The starting design is a nanobody that has no well-defined position on its target, a beta-lactamase from Erysipelotrichales (the sequence may cover just one domain).

Target sequence: MNKKEVKALEMKTKENDLEAIKTLAQAYFNGDGVKKSKGKAIELYTQGAELGDGECAYILGDYYERGLIVRQDYNKSRHFYMIAAKAHHPKATYKMGYYLEYGYGIYKDEKEAQKYYEEAKKLGYHA

Starting nanobody: QVQLQESGGGLVQPGGSLRLSCAASGTIRKLLDMGWYRQAPGKERELVASINFFRDAAYAESVEGRFTISRDNVKNTLYLQMNSLKPEDTAMYYCRDMLHGSWGQGTQVTVSS

Predicted structure:
């Protein structure tokens, strides 16, 4: 990615363009046409998640679940996975079922977990 | 409770390869959210690779491109393929069930010239 493409993406992110947000976040994460910056990638993914984007929210849920990039935090992970599930993200919807089944920082609720698993199937996710 | 047992460690020269295994037994759950950690002398235990339910892998920057995590849910076994090993990879390696916090006993990897 060249400097003109980066500038165009930066302008679009200021206009809350979700595709530009995701593209630029991935570029900062990988150092593609920009100096690698996980911090800037997280800021952009946070912007997208707060706008309700399912992919941005799923990525942050995964980051907080694993703790490789940010300090591990199951409460934040659950928060972002729920945002992604409300946006009909299939993997995040399944992950909410998983959190409820196994009690990841939340009460266990197998009946509610089953509802999430069935919804994930309707969204096209197959375990 | 899940019991985890690592194997496959050893002594290897720089640039060499090792494949670690982690066998799960006991009250068996699928190996869903699993990780490999390592602890060098005098350092804190650190996560080097993880694999989630969807088989999406993630790596510490220090091992990315050299290590590959995988799992075989038929055998209930987690693997870590370690290539291009460096002296700084010398550590005790542990597998972990990240859902329940269970640890294995560890297997030593020593990379020396």
């Amino acid at each position: 990615m060249n400097k003109k493409e980066v500038k165009a993406l930066e302008m679009k992110t200021k206009e809350n363009d979700l595709e530009a947000i995701k593209t630029l976040a991935q570029a900062y994460f990988n150092g593609d046409g920009v100096k690698k910056s996980k911090g800037k990638a997280i800021e952009l993914y946070t912007q997208g998640a707060e706008l309700g984007d399912g992919e941005c929210a799923y990525i942050l849920g995964d980051y907080y679940e694993r703790g490789l990039i940010v300090r591990q935090d199951y409460n934040k992970s659950r928060h972002f996975y729920m945002i992604a599930a409300k946006a009909h993200h299939p993997k995040a919807t399944y992950k909410m079922g998983y959190y409820l089944e196994y009690g990841y920082g939340i009460y266990k609720d197998e009946k509610e977990a089953q509802k999430y698993y069935e919804e994930a199937k309707k969204l096209g996710y197959h375990a | 409770q899940v019991q985890l047992q690592e194997s496959g460690g050893g002594l290897v020269q720089p640039g060499g390869s090792l494949r670690l295994s982690c066998a799960a037994s006991g009250t068996i759950r699928k190996l869903l959210d699993m990780g490999w950690y390592r602890q060098a002398p005098g350092k804190e235990r650190e996560l080097v690779a993880s694999i989630n339910f969807f088989r999406d892998a993630a790596y510490a920057e220090s091992v990315e491109g050299r290590f590959t995590i995988s799992r075989d849910n038929v055998k209930n076994t987690l693997y870590l393929q370690m290539n291009s090993l460096k002296p700084e990879d010398t550590a005790m390696y542990y597998c972990r069930d990240m859902l329940h916090g269970s640890w294995g006993q560890g297997t030593q990897v020593t990379v020396s010239s």

All structures and binding effects described here, however believable, are computed rather than measured. Residues are numbered sequentially along each chain, not by an antibody scheme. Each step makes substitutions in the best binder so far, called the reference, and is compared with it.

## Step 1: L32F and D56N

What happens when L32F puts a ring in the binder's CDR1 loop and D56N removes a negative charge from CDR2?

Prediction: The variant ranks lower than the start, which remains the reference. Neither has a dependable placement, so contacts cannot explain the difference.

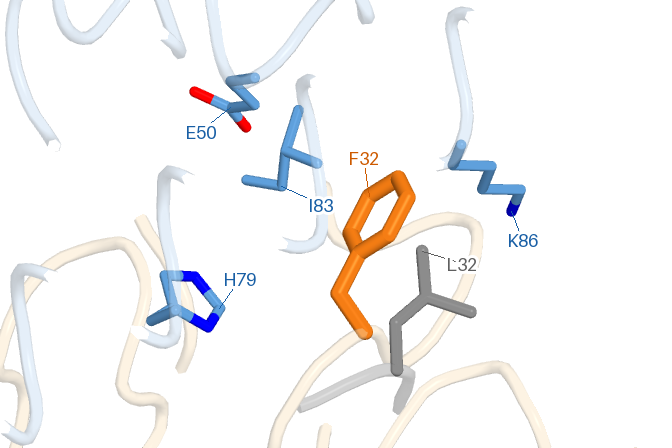
L32F near target Glu50, His79, Ile83 and Lys86, with the old binder overlaid on the new pose (old side chain gray, new orange, target residues blue). The close-ups each come from a single predicted structure, whose polar contacts are dashed; some don't hold up in repeat predictions, and the text doesn't count them.

## Step 2: S50Y

How does the binder respond to S50Y, which trades a small CDR2 serine for tyrosine?

Prediction: It underperforms in silico, and Ser50 stays. Its position is still unresolved, leaving no contacts to interpret.

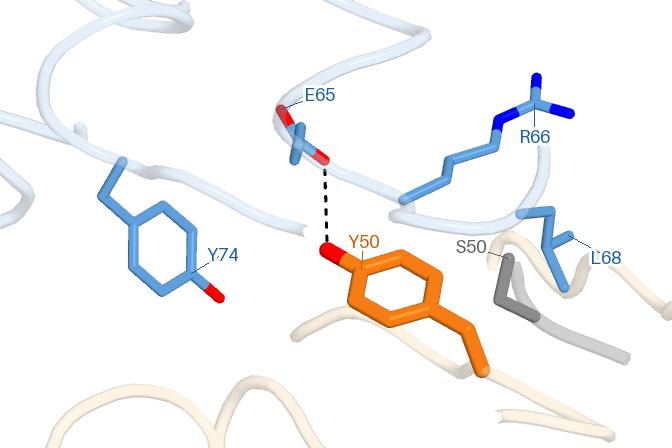
S50Y beside target Glu65, Arg66, Leu68 and Tyr74.

## Step 3: D56E

What comes of D56E, which lengthens a CDR2 acid by one carbon?

Prediction: The modelled interface improves greatly, making this the new reference. The binder now adopts a defined pose, in which its Glu56 forms a salt bridge with target Lys91, a hydrogen bond to Tyr58 and a backbone hydrogen bond to Arg66. The extra reach probably brings the carboxylate to its partners, outweighing the nearby like charge of target Asp62.

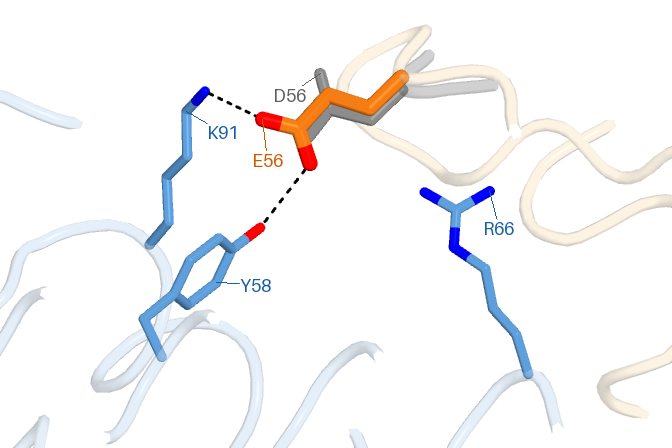
D56E with target Tyr58, Arg66 and Lys91.

## Step 4: F54Y

What does adding a hydroxyl to a CDR2 ring through F54Y do?

Prediction: The modelled interface deteriorates, so Phe54 is kept. The phenylalanine nestles among target Tyr58, Lys91, Tyr94, Lys95 and Tyr125, whereas tyrosine hydrogen-bonds to Tyr94 and rests against Tyr98. The binder shifts, gaining contacts with target Tyr102 but losing the salt bridge from its Asp33 to Lys95 and the hydrogen bonds from its Ser50 to Arg66. The hydroxyl seems not to fit the original niche.

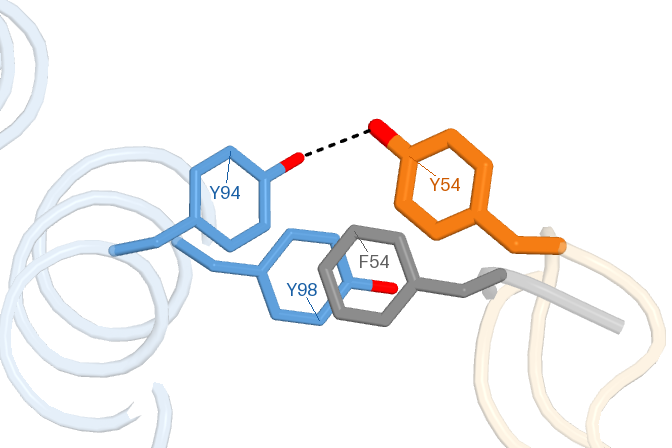
F54Y with target Tyr94 and Tyr98, the old binder overlaid on the new pose.

## Step 5: L32R and M98F

What if L32R adds a charge to CDR1 while M98F adds a ring to CDR3?

Prediction: The ranking is about the same, and neither is adopted. Binder Leu32 leans on target Tyr98, while arginine only grazes Tyr98 and Tyr102. At binder position 98, both side chains merely brush the target. A salt bridge from binder Glu61 to target Lys38 disappears without an evident net cost.

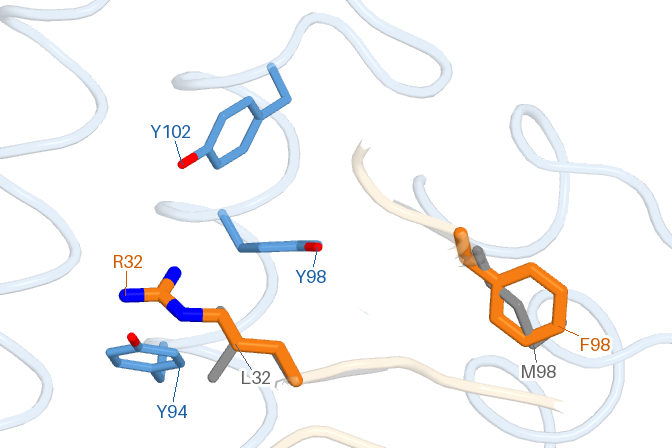
M98F and L32R with target Tyr94, Tyr98 and Tyr102.

## Step 6: N52L

How does N52L fare, exchanging a CDR2 amide for a hydrocarbon of similar size?

Prediction: It ranks far lower and is dropped. Binder Asn52 lies against target Arg66, but with leucine the binder has no reliable placement. This charged neighborhood may require a polar side chain.

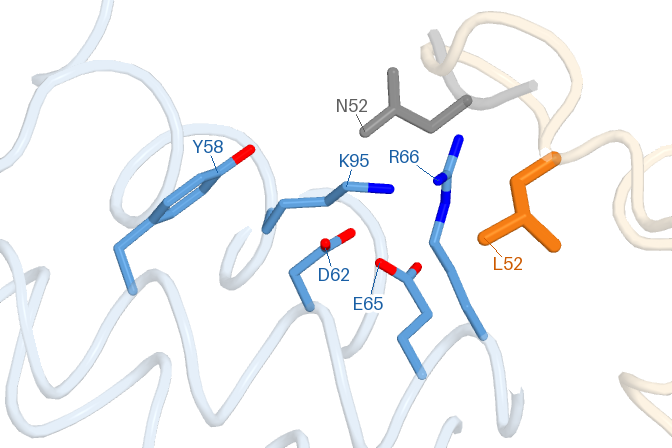
N52L among target Tyr58, Asp62, Glu65, Arg66 and Lys95.

## Step 7: L31R and M98W

What follows from combining L31R in CDR1 with M98W in CDR3?

Prediction: The pair outperforms the reference in silico, and both are carried forward. Where binder Met98 only skimmed target Tyr74 and Tyr104, tryptophan lies against Glu65 and Arg66, with a hydrogen bond to Glu65 and a backbone one to Tyr74. Binder Leu99 also trades target Tyr102 for Tyr74. Position 31 makes no lasting contact either way, so the broad, hydrogen-bonding indole is a plausible explanation, though this step cannot separate the substitutions.

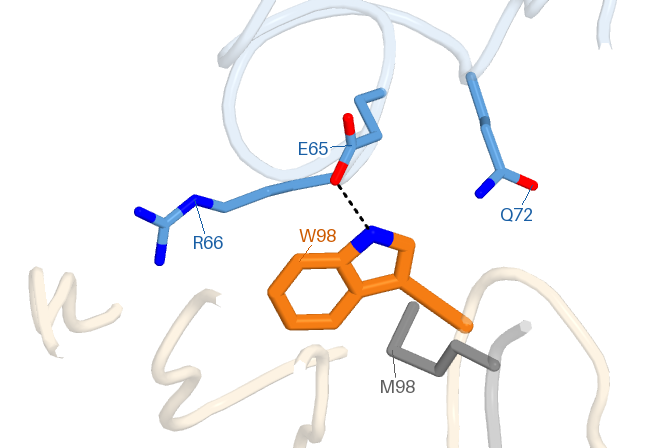
M98W with target Glu65, Arg66 and Gln72.

## Step 8: W98R

What changes when W98R replaces that indole with a flexible, positive side chain?

Prediction: The design holds roughly level, and Trp98 stays. Arginine still lies along target Arg66 and hydrogen-bonds to the backbone of Glu65. That may offset losing the bond to target Tyr74 and the contact between binder Asn52 and target Arg66.

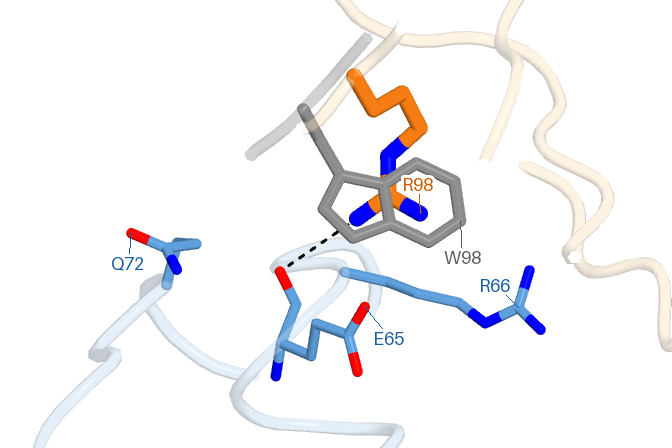
W98R with target Glu65, Arg66 and Gln72.

## Step 9: S50L

What is the effect of S50L, which puts a branched hydrophobic group in CDR2?

Prediction: The modelled interface deteriorates sharply, and serine is retained. Binder Ser50 hydrogen-bonds to target Arg66. Leucine's side chain cannot, and it needs more room, which may be why the binder no longer settles in place.

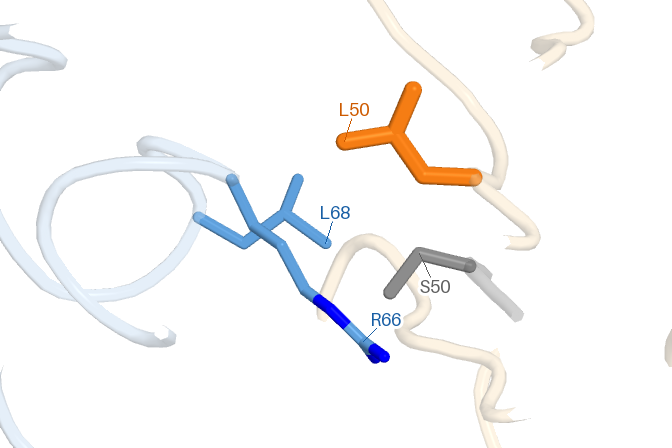
S50L beside target Arg66 and Leu68.

## Step 10: L99M

How does an unbranched side chain, introduced by L99M, perform in CDR3?

Prediction: The variant ranks higher and becomes the reference. Methionine keeps leucine's contacts with target Tyr74, Tyr98 and Tyr104, including the backbone hydrogen bond to Tyr104, and also reaches target Glu65 and Tyr99. Its length and flexibility probably suit this tyrosine-lined surface.

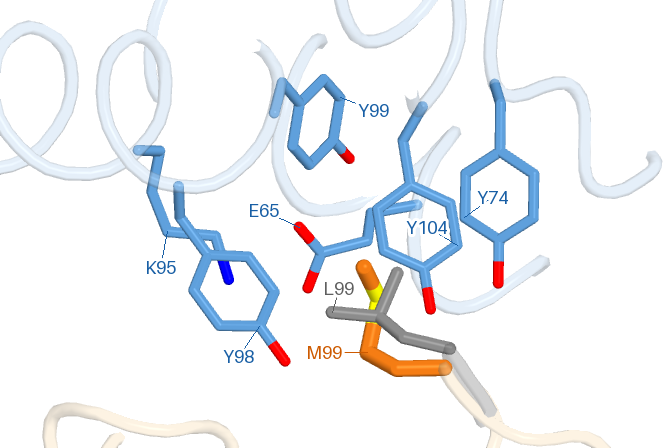
L99M among target Glu65, Tyr74, Tyr98, Tyr99 and Tyr104.

## Step 11: F53Y

What happens when F53Y gives the other CDR2 phenylalanine a hydroxyl?

Prediction: The ranking hardly moves, so Phe53 remains. Both rings rest on target Tyr94, and tyrosine also meets Tyr125. Binder His100 gains contact with target Tyr104, but binder Asn52 loses a hydrogen bond to Asp62 and binder Glu64 a salt bridge to Lys38. Gains and losses appear to cancel.

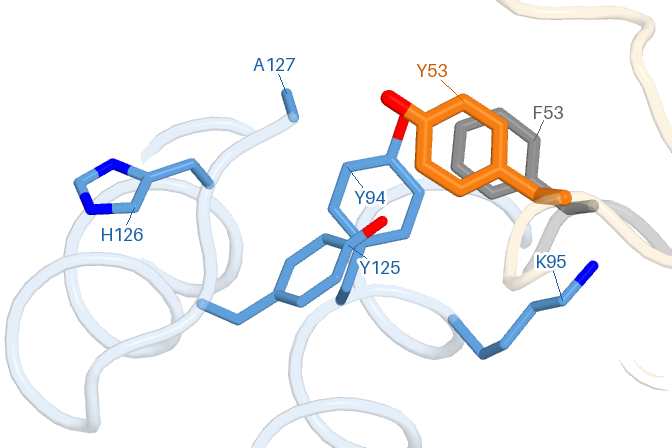
F53Y with target Tyr94, Lys95, Tyr125, His126 and Ala127.

## Step 12: M34L and F53Y

What if M34L in CDR1 accompanies F53Y?

Prediction: The result is a near tie, and the reference stands. Neither residue at binder position 34 engages the target steadily, and Tyr53 preserves the contact with target Tyr94. New packing of binder Arg31 on target Tyr98, and of binder His100 on Tyr104, brings no clear advantage.

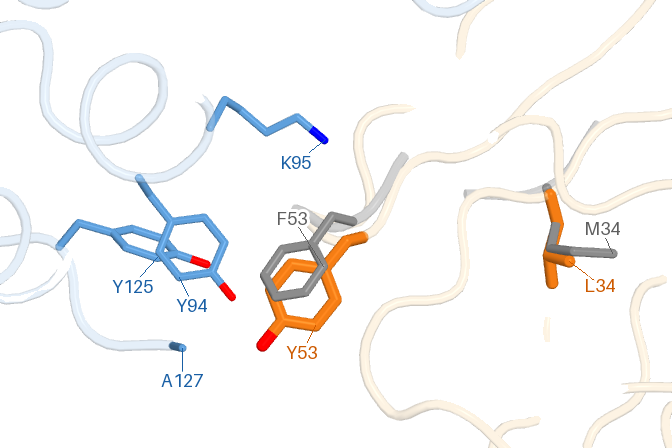
F53Y and M34L with target Tyr94, Lys95, Tyr125 and Ala127.

## Step 13: I28T

How does I28T, a smaller and more polar residue in CDR1, affect the design?

Prediction: Its rank is essentially unchanged, and Ile28 stays. This fits a position where neither side chain keeps contact with the target.

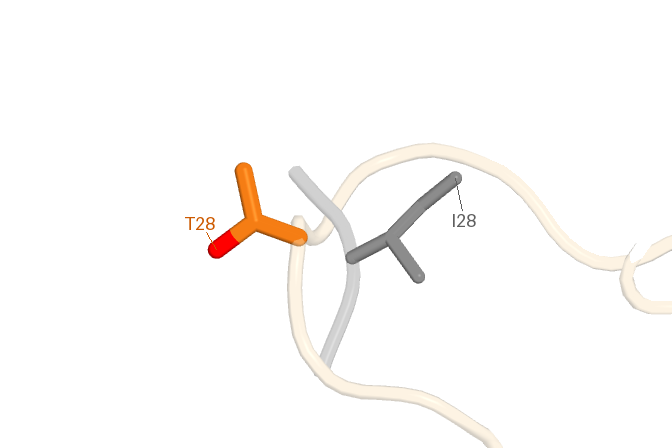
I28T, the old binder overlaid on the new pose, with no target residue near enough to draw.

## Step 14: F54S and E56G

What results from trimming two CDR2 residues with F54S and E56G?

Prediction: The variant underperforms heavily in silico and is discarded. The packing of binder Phe54 and the salt bridge of Glu56 vanish, leaving only backbone hydrogen bonds at these positions. Binder Glu64 also loses its salt bridges to target Lys36 and Lys38, and Trp98 its hydrogen bond to target Glu65. New packing elsewhere apparently cannot compensate, though each substitution's share of the damage is unknown.

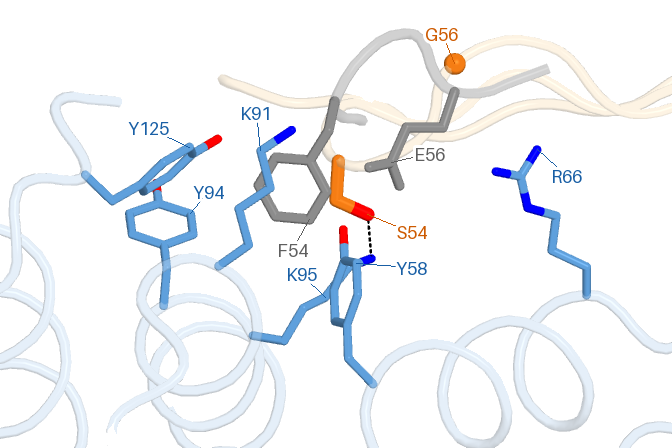
F54S and E56G with target Tyr58, Arg66, Lys91, Tyr94, Lys95 and Tyr125.

## Step 15: S50G and F53Y

Where does the design land when S50G removes a side chain alongside F53Y?

Prediction: It ranks lower, and neither is kept. Binder Gly50 holds target Arg66 only through a backbone hydrogen bond, while Tyr53 touches target Tyr94, Tyr125 and Ala127. Since F53Y alone was neutral, the missing serine hydroxyl or glycine's flexibility is the likelier cause.

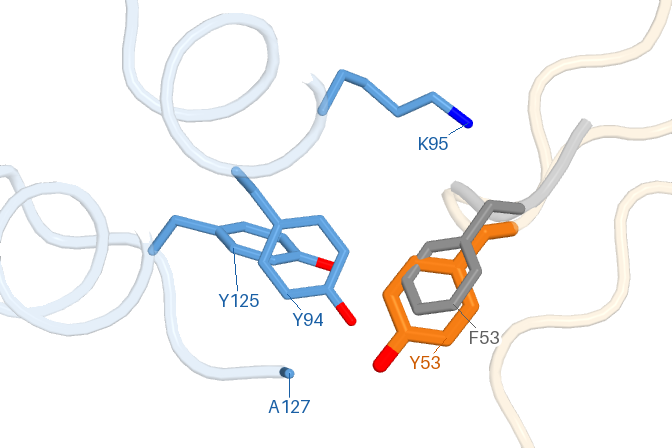
F53Y with target Tyr94, Lys95, Tyr125 and Ala127.

## Step 16: F53Y and W98R

How do F53Y and W98R behave together?

Prediction: The modelled interface deteriorates greatly, so the reference stays. The ring at binder position 53 leaves target Tyr94 for Ala127, and Arg98 lacks tryptophan's backbone bond to target Tyr74. Binder Asn52 loses target Asp62 and Arg66, and binder Phe54 loses Tyr58. Each substitution was neutral alone, although W98R was tried before Met99 arrived, so tolerance seems to depend on the surrounding residues.

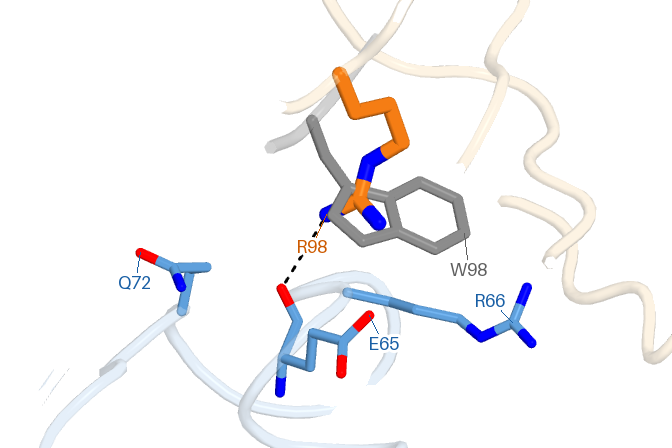
W98R beside target Glu65, Arg66 and Gln72.

## Step 17: N52W

What does N52W do by placing a large indole in CDR2?

Prediction: The design ranks far lower, and Asn52 is kept. Asparagine hydrogen-bonds to target Asp62 and lies against Arg66, whereas tryptophan leaves the binder without a trustworthy pose. Together with N52L, this suggests a need for a compact polar residue.

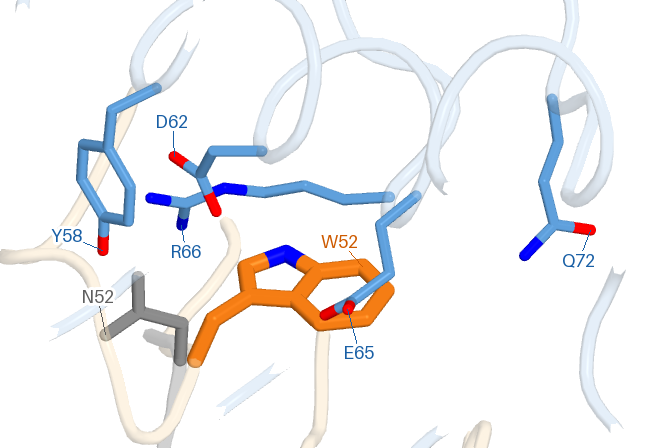
N52W overlaid on the earlier design's pose, with target Tyr58, Asp62, Glu65, Arg66 and Gln72.

## What this target wants

The best design comes from step 10 and carries L31R, D56E, M98W and L99M. It ranks far higher than the start, and its interface is predicted with moderate confidence.

Final nanobody: QVQLQESGGGLVQPGGSLRLSCAASGTIRKRLDMGWYRQAPGKERELVASINFFREAAYAESVEGRFTISRDNVKNTLYLQMNSLKPEDTAMYYCRDWMHGSWGQGTQVTVSS

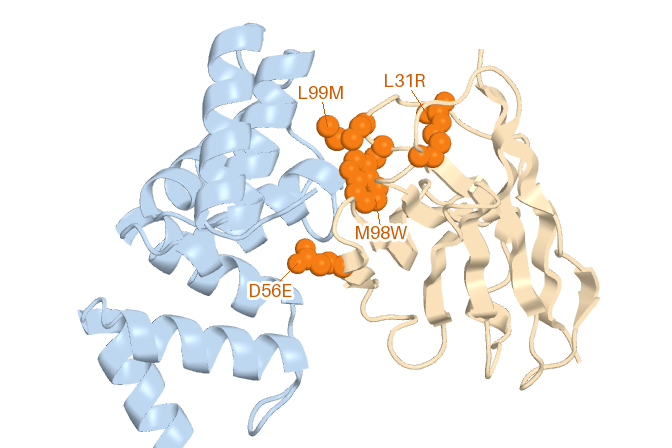
The final complex, target pale blue and binder pale orange, with side chains that differ from the start as orange spheres.

In CDR2, the predictions favor a glutamate at 56 to reach target Lys91 and Tyr58, and a phenylalanine at 54 among the target's tyrosines and lysines. They also favor small polar residues, with binder Ser50 bonding to target Arg66 and binder Asn52 to target Asp62. Position 53 accepts either ring tried against target Tyr94.

In CDR3, they favor methionine at 99 against the target's tyrosine cluster, and a large hydrogen-bond donor at 98 beside target Glu65 and Arg66, with tryptophan more dependable than arginine. Supporting salt bridges join binder Asp33 to target Lys95, and framework Glu64 to target Lys36 and Lys38.

The predictions argue against bulky or hydrophobic residues at binder positions 50 and 52, a tyrosine at 54, trimming 54 and 56 together, and assuming that separately tolerated substitutions can be combined.